Side-chain variants of a minibinder against Mini-ribonuclease 3

The starting design was a 94-residue helical minibinder, modelled with its second helix lying against Mini-ribonuclease 3 from Eubacteriales Family XIII. Incertae Sedis. All structures and outcomes here were computed from predictions of the binding interface rather than measured.

Target sequence: MINIDNVQTATLAFLGDAVYEKAVRRMLVENGLNQADRLHRAAVKYVSAEGQSRAAAELCKGFLTEEEVRLVKRARNHKTTSHPRHVDPRKYKMATGFEALIGYLDLKGDEERLNQVISQSVHIINGRSSSAQKKAAGIDTATADREKE

Starting binder: MLEELEKEFRELMKKINKGMKVSKEVYSELALVISGLFYLRVLSEEYEALKEKYGEANVSPELLEEYKKEAEELKEKFEKIKEKIKEEQEKRKQ

On binder helix 2, Ile34, Ser35 and Phe38 gathered around target Met27, while Tyr39 and Val42 lay along the target helix that carries Gln116, Ser119 and His123. Binder helix 1 met target Asn31 and Gly32, and helix 3 reached the target loop containing Arg128. Each mutant was compared with its parent, meaning the best design up to that point.

1. Asn17Tyr was strongly disfavored by the calculation. Asn17, on binder helix 1, had hydrogen bonded to the backbone of target Gly32. An aromatic ring may be too bulky to replace a small amide so close to a loop, but the mutant could not be placed reliably on the target, so that remained an inference.

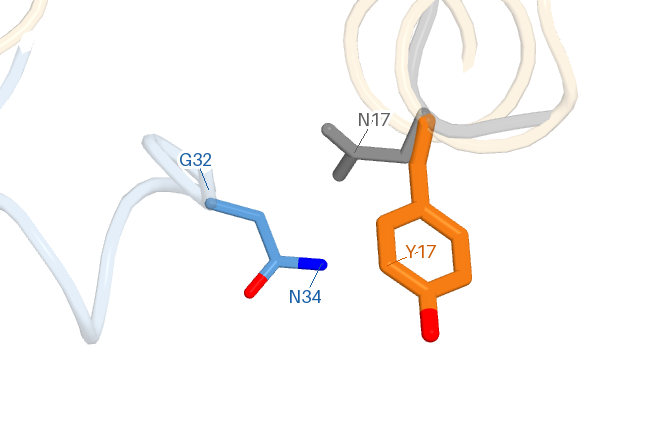
Asn17Tyr laid onto the parent's pose near target Gly32 and Asn34, with the old side chain gray, the new one orange and target residues blue. Here and below, any dashes link polar atoms that lie close in one sampled model; the text counts only contacts that most of the models share.

2. The calculation disfavored Glu73Lys, on helix 3. The glutamate had formed a salt bridge with target Arg128, and lysine would presumably replace that attraction with repulsion. The mutant's pose was too uncertain to confirm this, and the starting design stayed the parent.

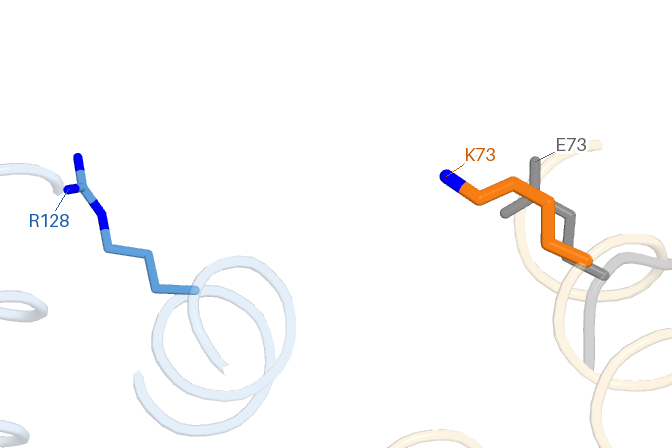
Glu73Lys beside target Arg128.

3. Leu32Glu, on helix 2, was strongly favored and became the parent. Leucine had only grazed target Lys45, Tyr46 and Asn126, whereas glutamate formed a salt bridge with Lys45 and rested against Asn126. Binder Met13, Val22 and Tyr27 also picked up contacts with target Leu33, Arg38 and Asn34, respectively. A longer, more flexible side chain may have helped the binder settle, so the gain need not have come from charge.

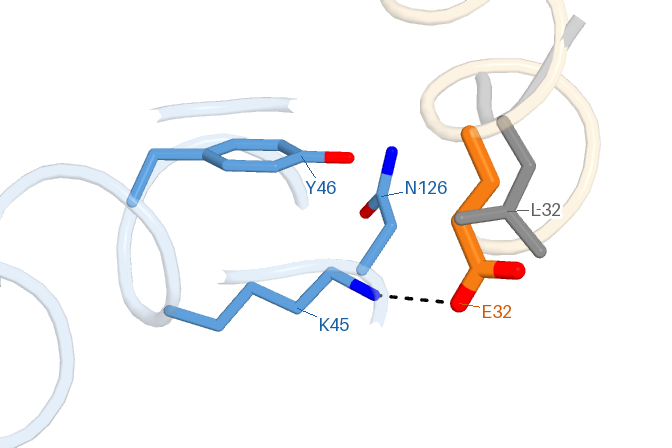
Leu32Glu with target Lys45, Tyr46 and Asn126.

4. Lys24Asp was favored by the calculation and carried forward. At the start of helix 2, the lysine had sat close to target Arg41, putting two positive charges together. Aspartate formed salt bridges with both Arg38 and Arg41, so the likely benefit was exchanging repulsion for attraction at this basic patch.

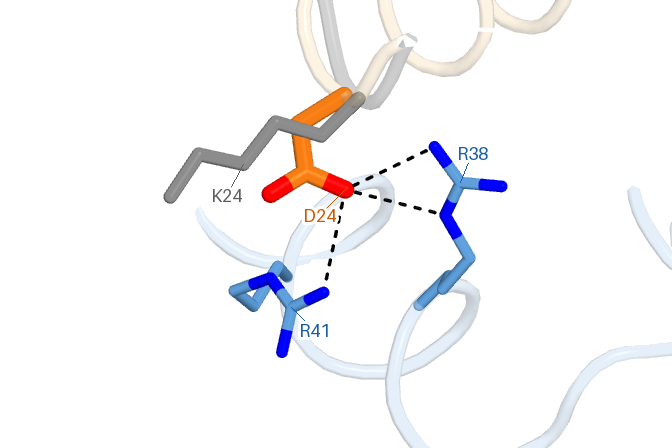
Lys24Asp with target Arg38 and Arg41.

5. Asn58Lys with Glu62Ser made no real difference, and neither was kept. Neither original residue had held a steady target contact. Lys58, in a binder loop, just brushed target Thr141, while Ser62 on helix 3 lay against target Lys134 and hydrogen bonded to its backbone. These peripheral contacts apparently added little.

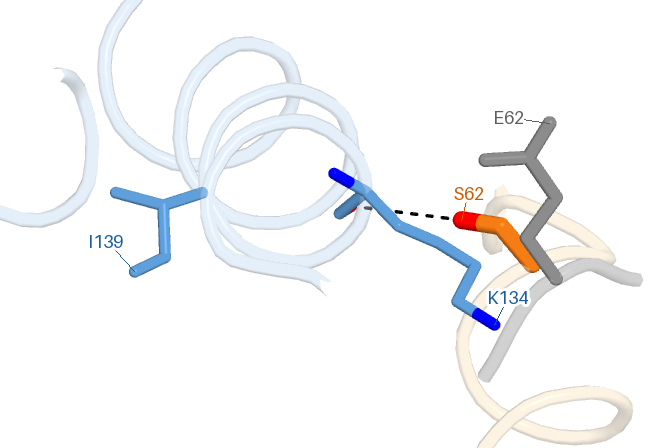
Glu62Ser with target Lys134 and Ile139.

6. Ser23Tyr with Ser35Phe came out level with the parent, which was retained. Binder loop position 23 kept its backbone hydrogen bond to target Arg38. At position 35, phenylalanine gave up serine's hydrogen bonds to target Tyr46 and Asn126 but added packing against Val24, Leu28 and Tyr46, while binder Val42 lost touch with target Asn115. Gains and losses may have cancelled.

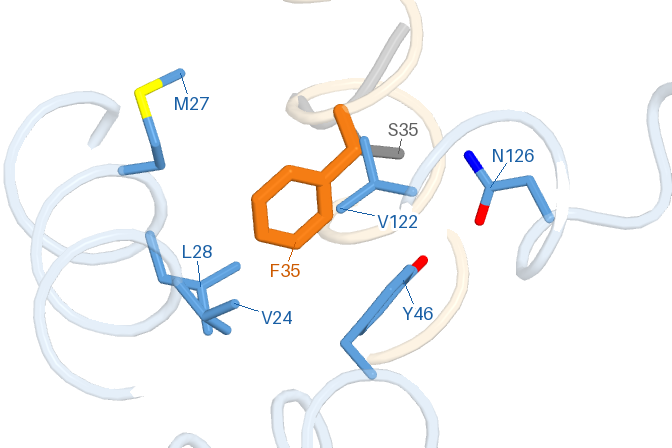
Ser35Phe among target Val24, Met27, Leu28, Tyr46, Val122 and Asn126.

7. Tyr39Lys with Glu70Arg was heavily disfavored. On helix 2, Tyr39 had rested against target Gln120 and His123; lysine contacted Ser119 and Gln120 instead. On helix 3, Arg70 hydrogen bonded to His123 but lacked glutamate's salt bridge to target Arg128. The binder shifted, and its Glu73 lost Arg128 too. Disrupted charge pairing was a plausible cause, though the two mutations' effects could not be separated.

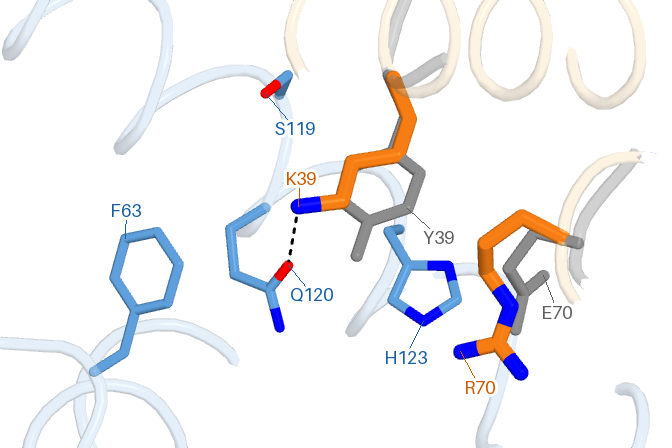
Tyr39Lys and Glu70Arg near target Phe63, Ser119, Gln120 and His123, with the parent laid onto the new pose.

8. The calculation favored Ser35Ala with Ser60Pro, and both entered the parent. Ala35 dropped serine's hydrogen bonds and nestled against target Met27, Tyr46 and Val122, largely nonpolar surroundings that should suit a methyl group. In the binder loop, Ser60 had leaned on target Ile139, whereas proline only skimmed Lys135 and Ala136. Binder Glu62 gained a salt bridge to Lys135, and Glu32 a backbone hydrogen bond to target Asn126. Proline may have stiffened the loop, but neither mutation could be credited alone.

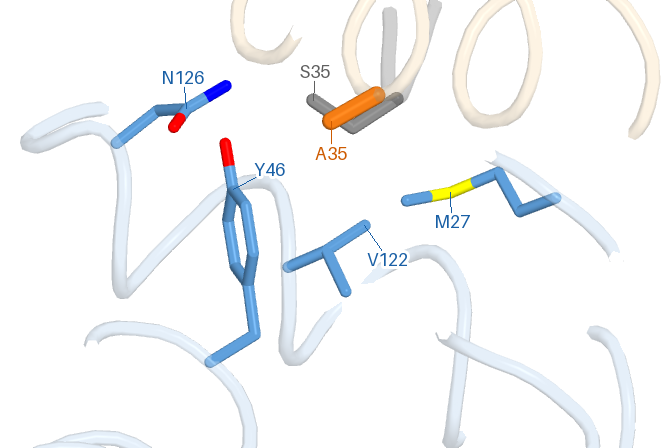
Ser35Ala with target Met27, Tyr46, Val122 and Asn126.

9. Glu62Gln was neither favored nor disfavored, and was not adopted. The neutral amide lost both the packing and the salt bridge with target Lys135, while binder Tyr39 gained contact with target Ser119. That suggested the bridge was dispensable, as exposed ion pairs often are.

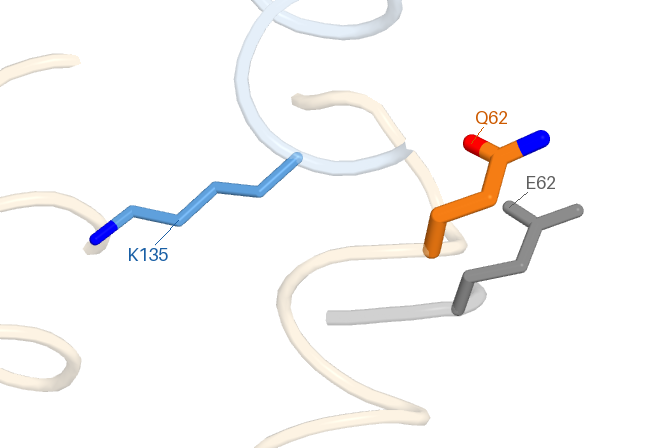
Glu62Gln beside target Lys135.

10. Tyr39Phe left the result essentially unchanged, so tyrosine stayed. Phenylalanine lay against the same target residues, Gln120 and His123. Since this mutation removed only the hydroxyl, the ring appeared sufficient for the job.

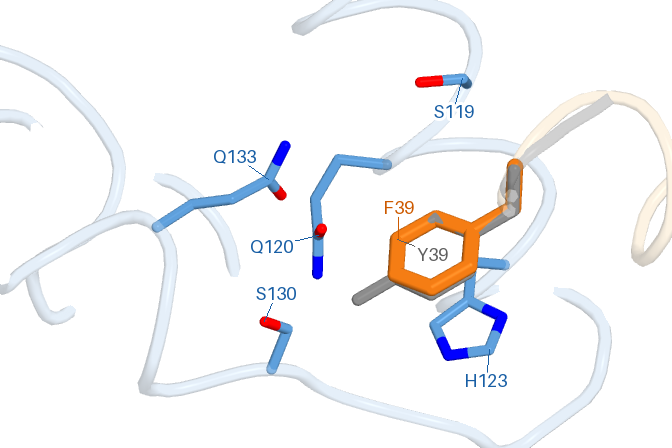
Tyr39Phe with target Ser119, Gln120, His123, Ser130 and Gln133.

11. The calculation was indifferent to Glu32Met, and glutamate was retained. Methionine lost the salt bridge to target Lys45 but preserved the packing and backbone hydrogen bond with Asn126. Glutamate's earlier advantage over leucine may therefore have owed more to reach and shape than to charge.

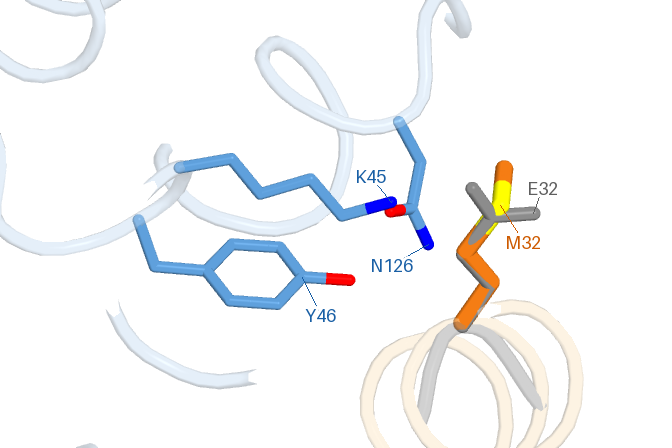
Glu32Met with target Lys45, Tyr46 and Asn126.

12. Glu46Asp, on helix 2, roughly tied with the parent and was set aside. The shorter acid kept glutamate's hydrogen bond to target Gln133 and added packing and a hydrogen bond with Gln116. It also came near target Glu112, where repulsion may have offset any benefit.

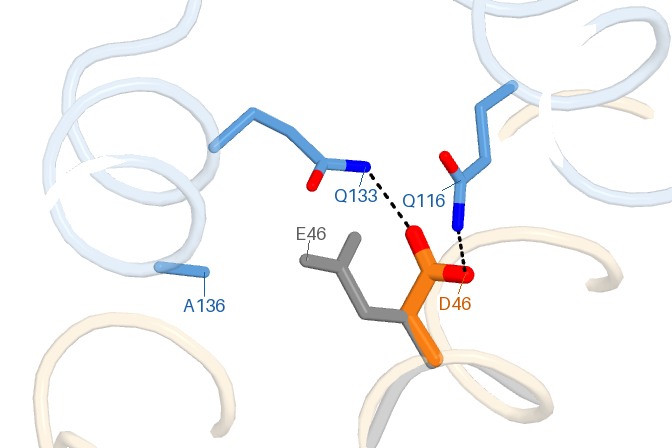
Glu46Asp with target Gln116, Gln133 and Ala136.

13. Asn58Thr had no appreciable effect and was not kept. Neither side chain at this loop position made lasting contact with the target, so exchanging one small polar residue for another probably left the interface undisturbed.

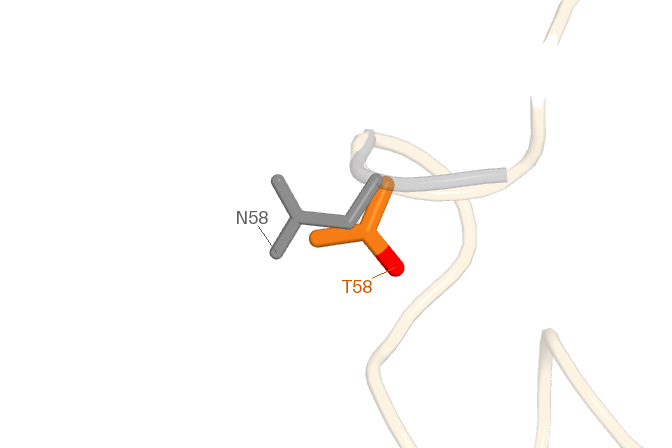
Asn58Thr, with no target residue close enough to draw.

14. With Glu46Ser, the calculation showed no preference, and the parent stood. A hydrogen bond to target Gln116 replaced the one to Gln133, and binder Glu62 gained contact with target Ala132. Position 46 seemed to need neither a negative charge nor a long side chain.

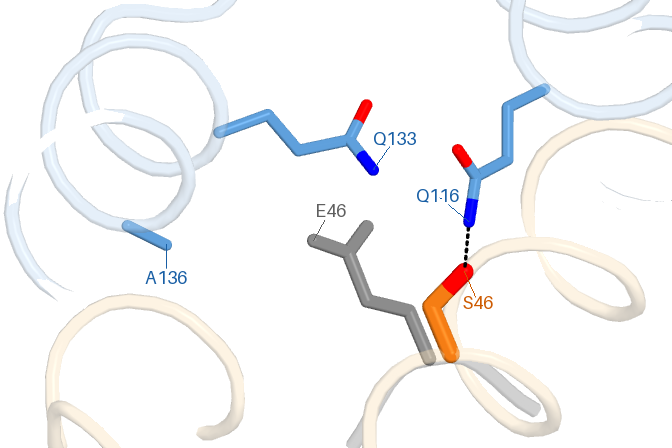
Glu46Ser with target Gln116, Gln133 and Ala136.

15. Ala49Ser, farther along helix 2, was neutral and was not carried forward. Alanine had scarcely reached target Glu112, while serine hydrogen bonded to it. Such a bond competes with water, which could explain why it brought no clear gain.

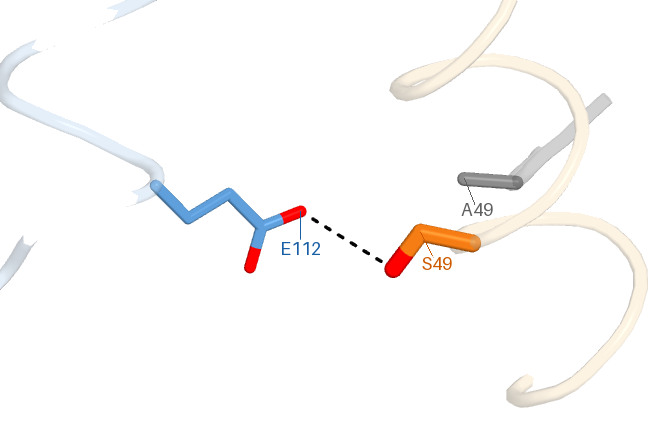
Ala49Ser beside target Glu112.

16. Phe9Asn with Tyr39Glu was disfavored by a wide margin. On helix 1, phenylalanine's packing against target Asn31 gave way to a hydrogen bond with that residue's backbone. Glu39 touched and hydrogen bonded to target His123 but no longer covered Gln120. Binder Ala35 also lost target Tyr46, and Glu62 lost target Lys135. The new polar bonds apparently could not replace two aromatic surfaces, although either mutation might have dominated.

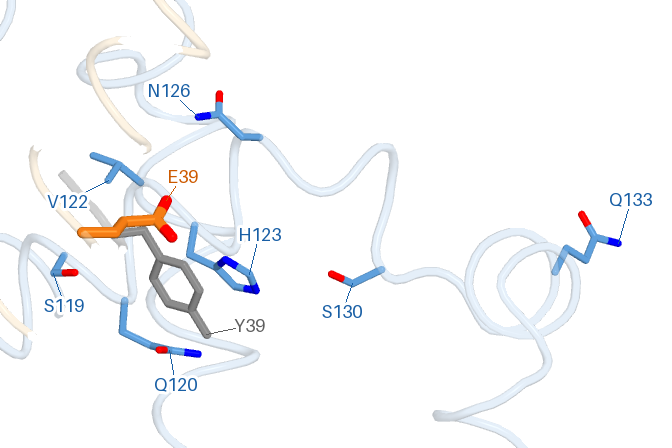
Tyr39Glu with nearby target residues including Gln120, Val122, His123 and Asn126.

17. Ala49Val fared about the same as the parent, so alanine remained. Valine, like alanine, made only glancing contact with target Glu112, and binder Glu66 lost its packing against target Ser130. The extra nonpolar bulk seemed to find nothing useful to cover.

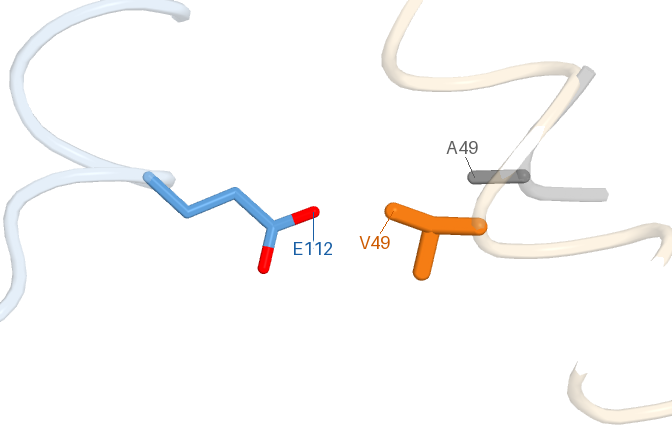
Ala49Val beside target Glu112.

18. Tyr39Gln with Glu66His was disfavored by the calculation. Gln39 hydrogen bonded to target Gln120 and His123 but kept tyrosine's packing only with His123. On helix 3, histidine lost glutamate's hydrogen bond to target Ser130 and its packing with Ser130 and Ala132. Binder Glu62 also parted from target Lys135. These losses may have outweighed the relief of binder Lys69 no longer sitting near target Arg128, but neither mutation was tested alone.

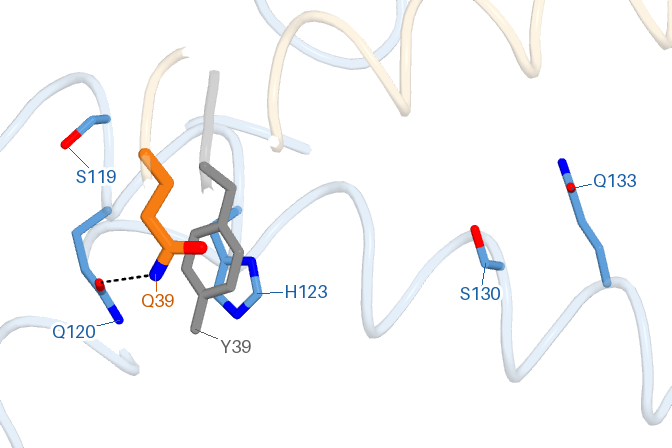
Tyr39Gln with target Ser119, Gln120, His123, Ser130 and Gln133.

The best design overall was mutant 8, carrying Lys24Asp, Leu32Glu, Ser35Ala and Ser60Pro. The calculation strongly favored it over the start, and its interface was predicted with confidence.

Final binder: MLEELEKEFRELMKKINKGMKVSDEVYSELAEVIAGLFYLRVLSEEYEALKEKYGEANVPPELLEEYKKEAEELKEKFEKIKEKIKEEQEKRKQ

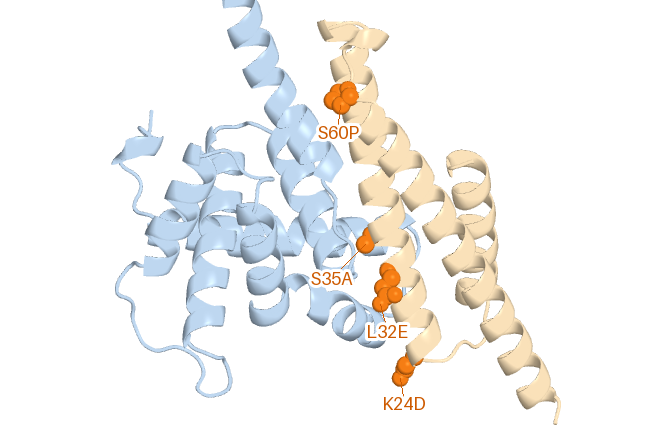
The whole final complex, with the target pale blue, the binder pale orange and side chains that differ from the start as orange spheres.

For this target, the predictions favored a largely nonpolar helix 2 face flanked by acidic residues. In the best design, binder Ile34, Ala35 and Phe38 surrounded target Met27, with Phe9, Met13, Tyr27 and Val42 extending the packing, though most of these were never varied. Ala35 was favored as a pair with Pro60. Position 39 accepted tyrosine or phenylalanine against target Gln120 and His123, and position 32 accepted glutamate or methionine reaching target Asn126. The preferred charges were aspartate at binder 24, facing target Arg38 and Arg41, and glutamate at 73 and probably 70, facing target Arg128.

The predictions argued against positive charges opposite those arginines, and against a bulky ring in place of binder Asn17. Every mutant lacking an aromatic ring at 39 was also disfavored, though each carried a second mutation. Binder positions 46, 49, 58 and 62 tolerated the substitutions tried, and extra hydrogen bonds there brought no clear improvement in predicted binding.